Scientist: The target is a YceI family protein from Oceanospirillaceae: MRPILFASALLFSAFTQAEWTLQSPSTLAFLTTKNTHLTEVHHFRKISGKVTDQGMAELNIDLTSIDSGIPIRDERMQEFLFETSSFSSATFSAAIPADAMKKARDGISQTLDLKGKLMLHGSEEEISVPVMIVPAQDKQVVITSLQPVLVQADSFALTAGIQKLRDIAKLERIAEVVPVSFTLTFSPAQ

The starting minibinder is: MSETDLDLSKLSPEEREAYDKFIKLYEKFIEAVFRGDKESADRYAEEMLEVIKNSVLLADFLANLLSDYPEFAEYAKKARAVQREVHARQ

Folding the sequences together gives this model.
């Protein structure tokens, strides 16, 4: 029996504590553009996230929570695009610089180009995410996209899924550069 | 401190109220830009300009924020115009 090894792992995890945790409501959305002009918004309704006191940020997106307002389209995106039976979540992780963390604690609104790693559909890519970090009431912090984040579908092996959805819907094309926007409200942990 | 930093403790109570309103409008503005809803984006941008037009600090902040991104060039031009008007009233 290895109880000391399990206890050590649990204690180490307990010392890495979140300073901020994601609150509801928070929003994350992406756009699809059909035939160059028909733009539709899709939301993920189940997202979670944390930022540690060392500035380690993680955002987890439950891809089965996709909400386009059209249930059959949501089912098709889960089956053919995201393949949620195999890849049920996407994760973004980044290190917020120590000076940015200090500014947030000191009530200074700031902008920053946050470099992080997106894990989506079995692929992992570094992306740059321009954000505004906004101190709010009750020691909350809002992190919002400064402009749409452009995600390249072919970087995540999503092109075949997009082409499948295009064919099912009898469209000429669906855009393969995907704009993403978010507004994330964080509260102090505890 | 960079051009887009804003120390909220330096805002008057009236400026803090304007800042809080501006942040909510900015969220809506970004969402409208993201959807390609130009009519709404233009409306939210005009509302932001109205909210900040009595504060040098907020006018500078908005003008600097939008000027960093070529995608916002149209709106940055309007924000710079308001910024100049606010400074001229000093």
């Amino acid at each position: 029996m290895r109880p000391i090894l399990f206890a050590s792992a649990l204690l180490f995890s307990a010392f890495t504590q979140a300073e901020w945790t994601l609150q509801s409501p928070s929003t994350l959305a992406f756009l699809t553009t059909k035939n160059t002009h028909l733009t539709e918004v899709h939301h993920f309704r189940k997202i979670s996230g944390k930022v540690t006191d060392q500035g380690m940020a993680e955002l987890n997106i439950d891809l089965t929570s996709i909400d386009s307002g059209i249930p059959i389209r949501d089912e098709r995106m889960q089956e053919f695009l995201f393949e949620t039976s195999s890849f049920s979540s996407a994760t973004f992780s980044a290190a917020i610089p120590a000076d940015a963390m200090k500014k947030a604690r000191d009530g200074i609104s700031q902008t920053l180009d946050l470099k992080g790693k997106l894990m989506l559909h079995g692929s992992e890519e570094e992306i740059s995410v321009p954000v505004m970090i906004v101190p709010a009431q009750d020691k909350q912090v809002v992190i919002t996209s400064l402009q749409p984040v452009l995600v390249q579908a072919d970087s995540f092996a999503l092109t075949a899924g997009i082409q499948k959805l295009r064919d099912i819907a009898k469209l000429e094309r669906i855009a393969e550069v995907v704009p993403v926007s978010f507004t994330l409200t964080f509260s102090p942990a505890q | 401190m960079s051009e887009t930093d804003l120390d909220l403790s330096k805002l008057s109570p009236e400026e803090r109220e304007a800042y809080d309103k501006f942040i909510k409008l900015y969220e809506k503005f970004i969402e409208a830009v993201f959807r390609g809803d130009k009519e709404s984006a233009d409306r939210y941008a005009e509302e932001m300009l109205e909210v900040i037009k009595n504060s040098v600090l907020l006018a500078d902040f908005l003008a600097n924020l939008l000027s960093d991104y070529p995608e916002f060039a149209e709106y940055a031009k309007k924000a710079r115009a308001v910024q100049r008007e606010v400074h001229a009233r000093q």

All structures and binding effects here are computed rather than measured. Is F34W in the binder harmful or helpful?

Colleague: Harmful, the prediction says. F34, on the binder's first helix, lies against a largely nonpolar patch formed by target A29, F30, L31, P148, P179, V180 and S181. Tryptophan may be too bulky there, but the variant cannot be placed reliably, so its contacts are unknown. The starting design remains the current lead.

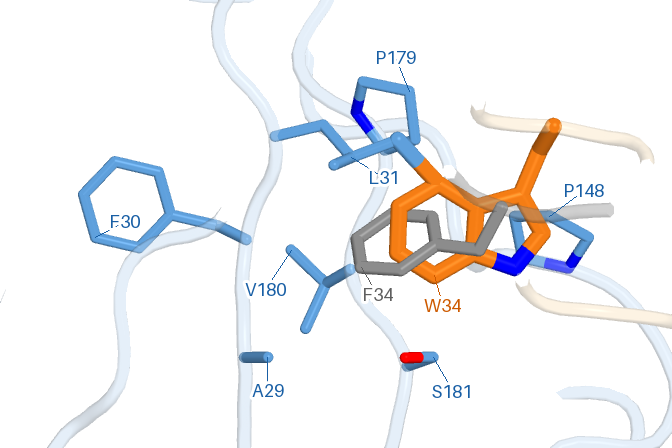
Binder F34W is shown with the old side chain in gray, the new one in orange, and target residues including L31, P148 and V180 in blue. In every panel, a dashed line is a polar contact in that particular model; only those that persist from model to model count as bonds in the text.

Scientist: Would you classify D7M as affinity-enhancing, affinity-reducing or neutral?

Colleague: Predicted to be strongly affinity-reducing. D7 sits in the binder's N-terminal loop, against target I108. Methionine might seem a natural partner for isoleucine, yet no dependable bound arrangement emerges. The contacts don't explain a loss this large, and D7 stays.

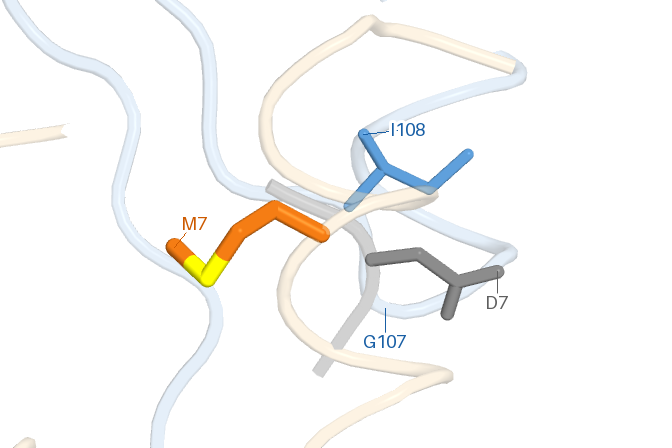
The D7M variant is overlaid on the earlier design's pose, beside target G107 and I108.

Scientist: Suppose E27L is introduced. What happens to binding?

Colleague: It is expected to improve greatly. On the first helix, both glutamate and leucine rest against target T183, and binder D20 now gains a hydrogen bond to target Q137. Leucine probably suits this strand surface because it can be covered without the cost of stripping water from a charge. The E27L variant becomes the current lead.

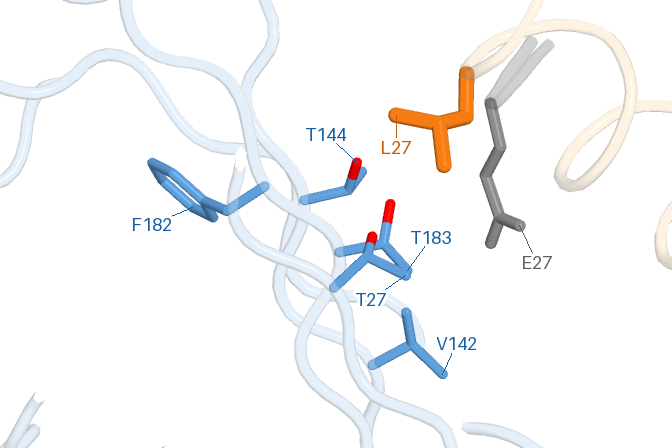
Binder E27L is shown with target residues including V142, T144 and T183.

Scientist: Any binding penalty from D5S?

Colleague: Yes, a predicted penalty. In the binder's N-terminal loop, D5 forms a salt bridge with target K103 and touches I108. Serine gives up both and meets target Q110 instead. Its neighbours adjust too: binder T4 now bonds to target T111 through its backbone, while binder M1 and L8 lose target I108 and P135, respectively. The charge pair may hold this loop in position, and D5 is kept.

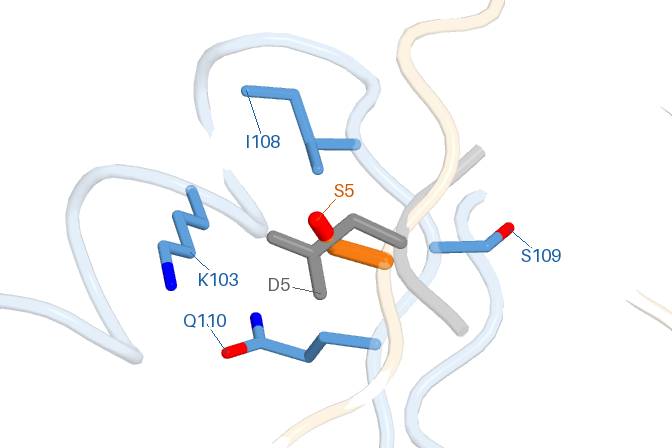
Binder D5S is shown with target K103, I108, S109 and Q110.

Scientist: Does F34A help or harm?

Colleague: It harms predicted binding. In the current lead, binder F34 reaches target L31, P148, P179 and V180, whereas alanine reaches only P148. A methyl group presumably leaves too much of this nonpolar patch uncovered, so the mutation is dropped.

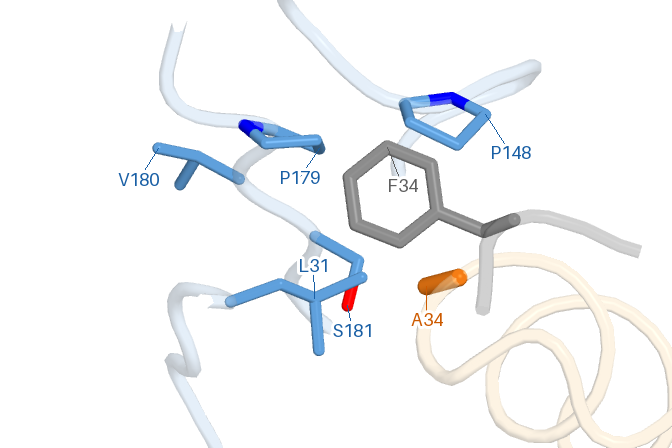
Binder F34A is shown against target L31, P148, P179, V180 and S181.

Scientist: How would you classify the effect of F34D on affinity?

Colleague: Sharply affinity-reducing, as modelled. The binder loses the ring that covers target L31, P148, P179 and V180, and its position on the target becomes uncertain. A short, charged side chain is probably a poor match for so greasy a surface. The current lead is unchanged.

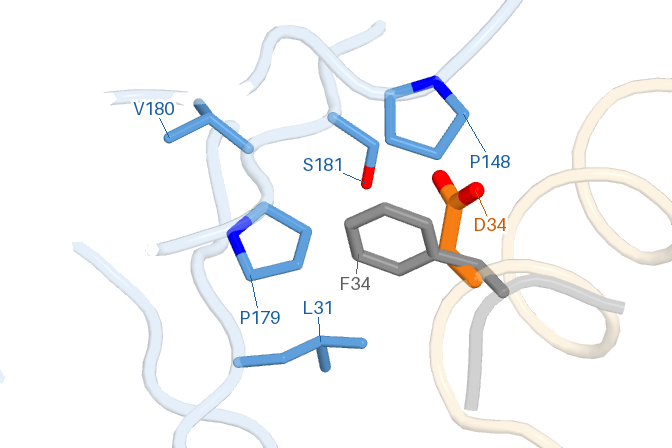
The F34D variant is overlaid on the earlier design's pose, near target L31, P148, P179, V180 and S181.

Scientist: What would happen if D68K/E71N were introduced?

Colleague: Binding is predicted to improve. D68, on the binder's third helix, has no stable contact with the target, while lysine just grazes target T111. On the fourth helix, position 71 only brushes target Q147, before and after. Elsewhere, binder F61 settles against target M132, and binder Y19 loses its hydrogen bond to target S109. These small shifts don't clearly explain the gain, and neither mutation can be credited alone. Both join E27L in the current lead.

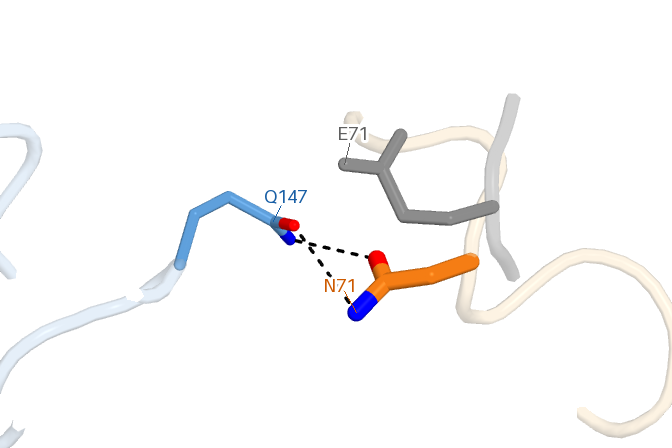
Binder E71N is shown beside target Q147.

Scientist: Is there a penalty for D5S on this new background?

Colleague: Yes, and this time the computed penalty is large. Serine again trades the salt bridge to target K103 and the contact with I108 for a contact with Q110. The binder's loop rearranges as before, and regaining the bond from binder Y19 to target S109 doesn't compensate. Losses on both backgrounds suggest that the aspartate anchors the loop, and it stays.

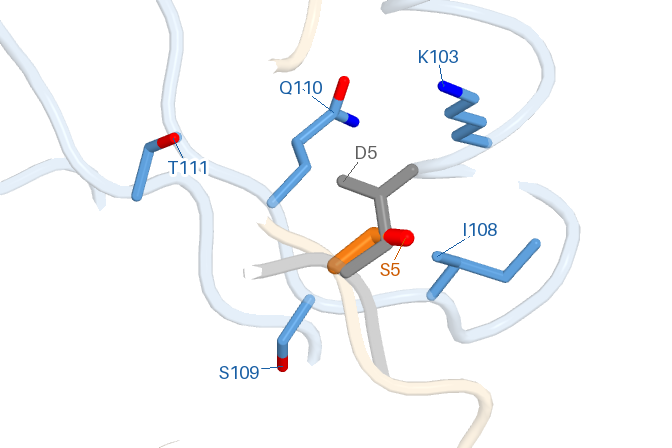
Binder D5S is shown with target K103, I108, S109, Q110 and T111.

Scientist: Is I30N harmful or helpful?

Colleague: Helpful, according to the prediction. I30, on the binder's first helix, only skims target T144, S145 and L146. Asparagine makes a hydrogen bond to the backbone of S145, so an amide seems to satisfy a polar group that isoleucine cannot. Binder D5 and N71 also gain contact with target Q110 and Q147, respectively, though binder F61 eases away from target M132. I30N is added to the current lead.

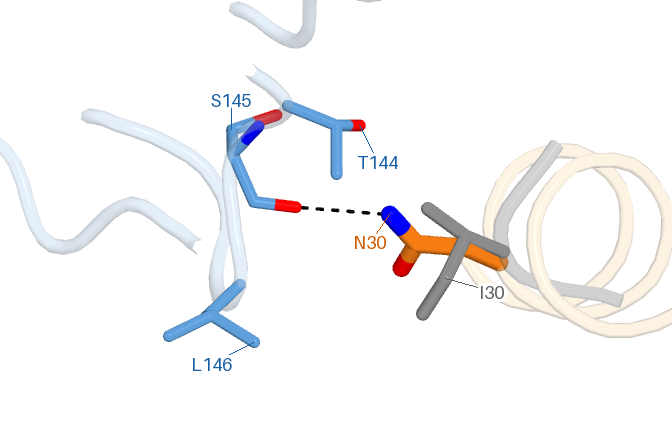
Binder I30N is shown with target T144, S145 and L146.

Scientist: Is L6R affinity-enhancing, affinity-reducing or neutral?

Colleague: Affinity-reducing, as computed. This binder loop residue forms a backbone-to-backbone hydrogen bond with target S109, which arginine preserves. Farther away, binder D20 loses its hydrogen bond to target Q137, and binder N71 picks up target P148. The lost bond may matter, but the local contacts offer no clear cause. L6 is retained.

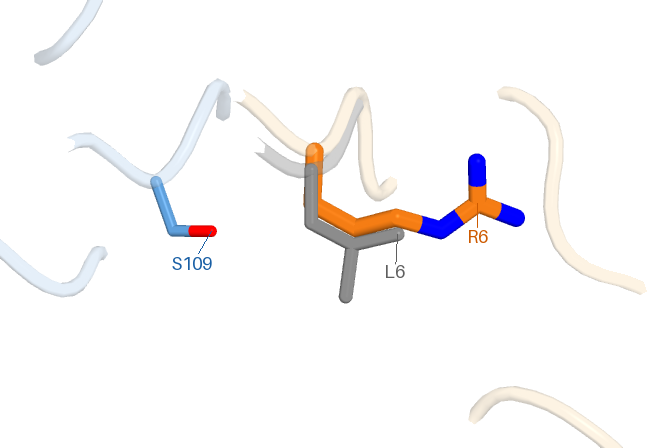
Binder L6R is shown beside target S109.

Scientist: Suppose the binder carries T4S. How does binding respond?

Colleague: Little change is expected. T4, in the N-terminal loop, both hydrogen bonds to target T111 and nestles against it. Serine keeps the hydroxyl and the bond but loses the snug contact, which suggests that threonine's methyl group adds little. The current lead keeps T4.

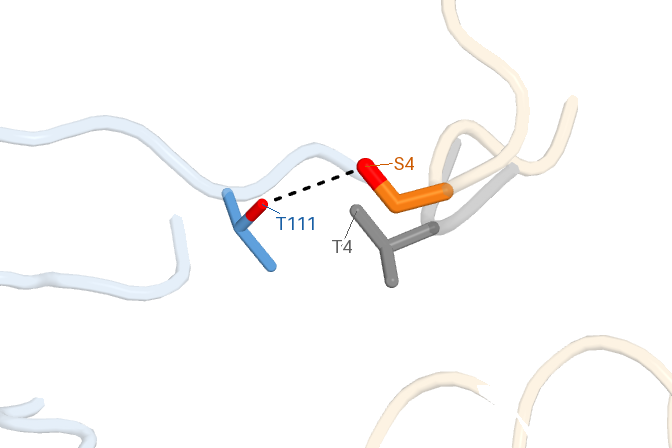
Binder T4S is shown beside target T111.

Scientist: Does L27S/F61Q carry any binding penalty?

Colleague: Yes, a heavy one is predicted. Binder L27 now lies across target V142, T144 and T183, while serine hardly reaches T183. On the third helix, binder F61 lightly touches target S109 and M132, and glutamine retains only a faint contact with S109. Binder N71 also loses its hydrogen bond to the target's L146 backbone and its close fit against Q147. Losing leucine's nonpolar cover is a plausible cause, given E27L, but the two mutations aren't separated here. Neither is kept.

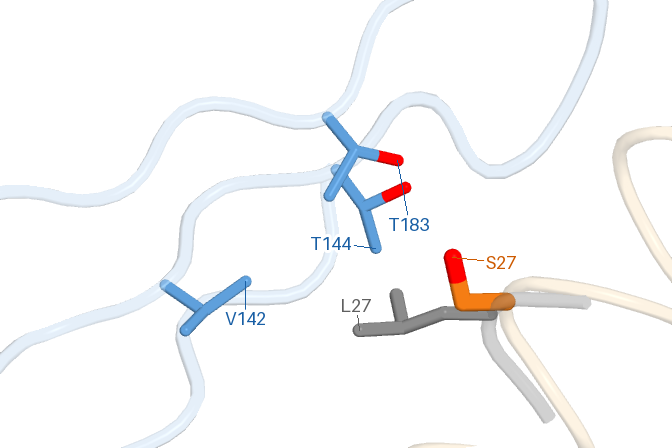
Binder L27S is shown with target V142, T144 and T183.

Scientist: Is F34N/N71Q helpful or harmful?

Colleague: Very harmful, by the prediction. Of the broad target patch under binder F34, asparagine touches only P148 and S181. At binder position 71, glutamine still bonds to the target's L146 backbone and rests against Q147, but loses the hydrogen bond to Q147. The other variants at 34 make the missing ring the likelier cause, though N71Q may contribute. The current lead stands.

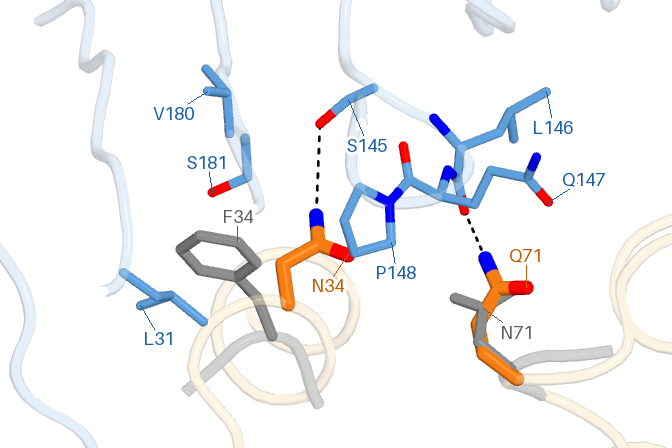
Binder F34N/N71Q is shown with target residues including L31, L146, Q147, P148 and S181.

Scientist: How would you classify T4Y for affinity?

Colleague: Neutral, as modelled. Tyrosine gives up threonine's hydrogen bond to target T111 and makes only glancing contact with S109, Q110 and T111. Meanwhile, binder Y19 and F61 both engage target S109. Either those contacts compensate or the original bond is worth little. The mutation isn't carried forward.

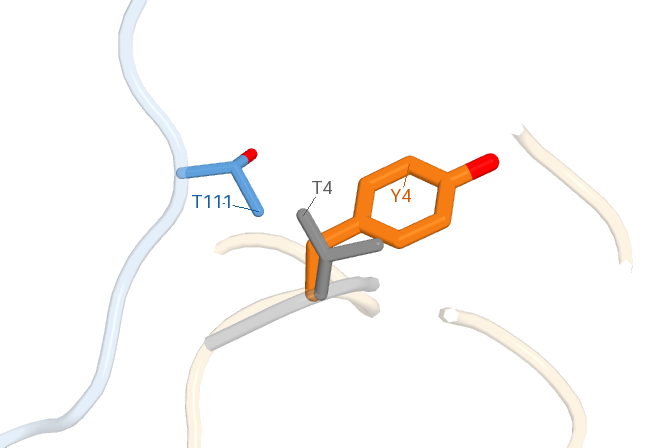
Binder T4Y is shown beside target T111.

Scientist: If F61Y is introduced, what happens to binding?

Colleague: The prediction shows hardly any change. Binder F61 sits loosely by target S109 and M132, and tyrosine adds a hydrogen bond to S109. That bond may only repay the cost of taking the polar groups out of water. The current lead keeps F61.

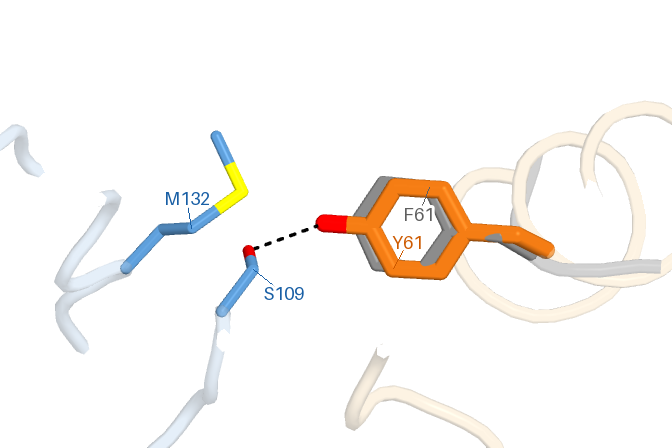
Binder F61Y is shown with target S109 and M132.

Scientist: Any binding penalty from T4H?

Colleague: None is predicted, and no bonus either. Like tyrosine, histidine loses the hydrogen bond to target T111 and merely brushes S109, Q110 and T111, while binder Y19 and F61 gain contacts nearby. This loop position seems tolerant of quite different side chains, and T4 stays.

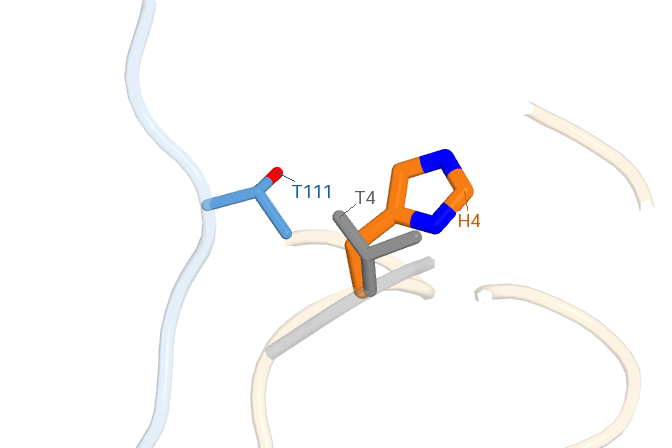
Binder T4H is shown beside target T111.

Scientist: Which design comes out best overall?

Colleague: The one carrying E27L/I30N/D68K/E71N, which has a confidently modelled interface and is predicted to bind far better than the start: MSETDLDLSKLSPEEREAYDKFIKLYLKFNEAVFRGDKESADRYAEEMLEVIKNSVLLADFLANLLSKYPNFAEYAKKARAVQREVHARQ

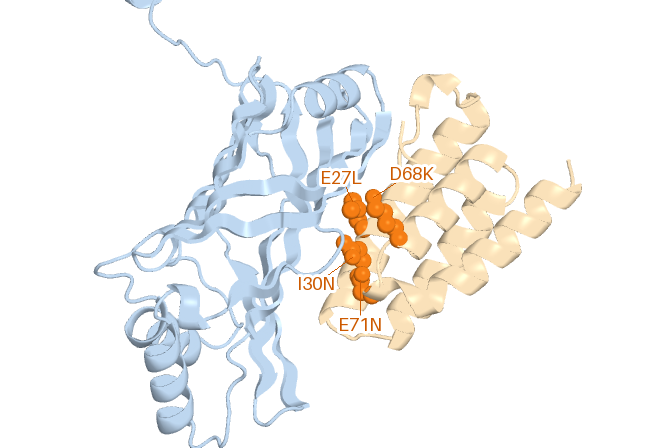
The whole final complex is shown with the target in pale blue, the binder in pale orange, and the E27L/I30N/D68K/E71N side chains as orange spheres.

Scientist: What does this target want from a binder?

Colleague: The predictions favor a first helix that matches nonpolar surface with nonpolar side chains and available backbone with a polar one. That means phenylalanine at binder 34 over the target patch around L31, P148 and V180, leucine at 27 against target V142, T144 and T183, and asparagine at 30 bonding to the target's S145 backbone.

They also favor an N-terminal loop whose backbone pairs with target G107 and S109, with aspartate at binder 5 facing target K103, and with binder L6 and D7 left in place. Binder K68 and N71 are favored as a pair. In the final model, K68 hydrogen bonds to target T111, and N71 to target Q147 and the L146 backbone. Binder position 4 accepts serine, tyrosine or histidine, and 61 accepts tyrosine, all without clear gain, so an extra hydrogen bond is not always an advantage.

The changes to avoid, by these predictions, are a bulkier, much smaller or polar residue at binder 34, an acidic or probably a small polar one at 27, arginine at 6, methionine at 7, and loss of the negative charge at 5.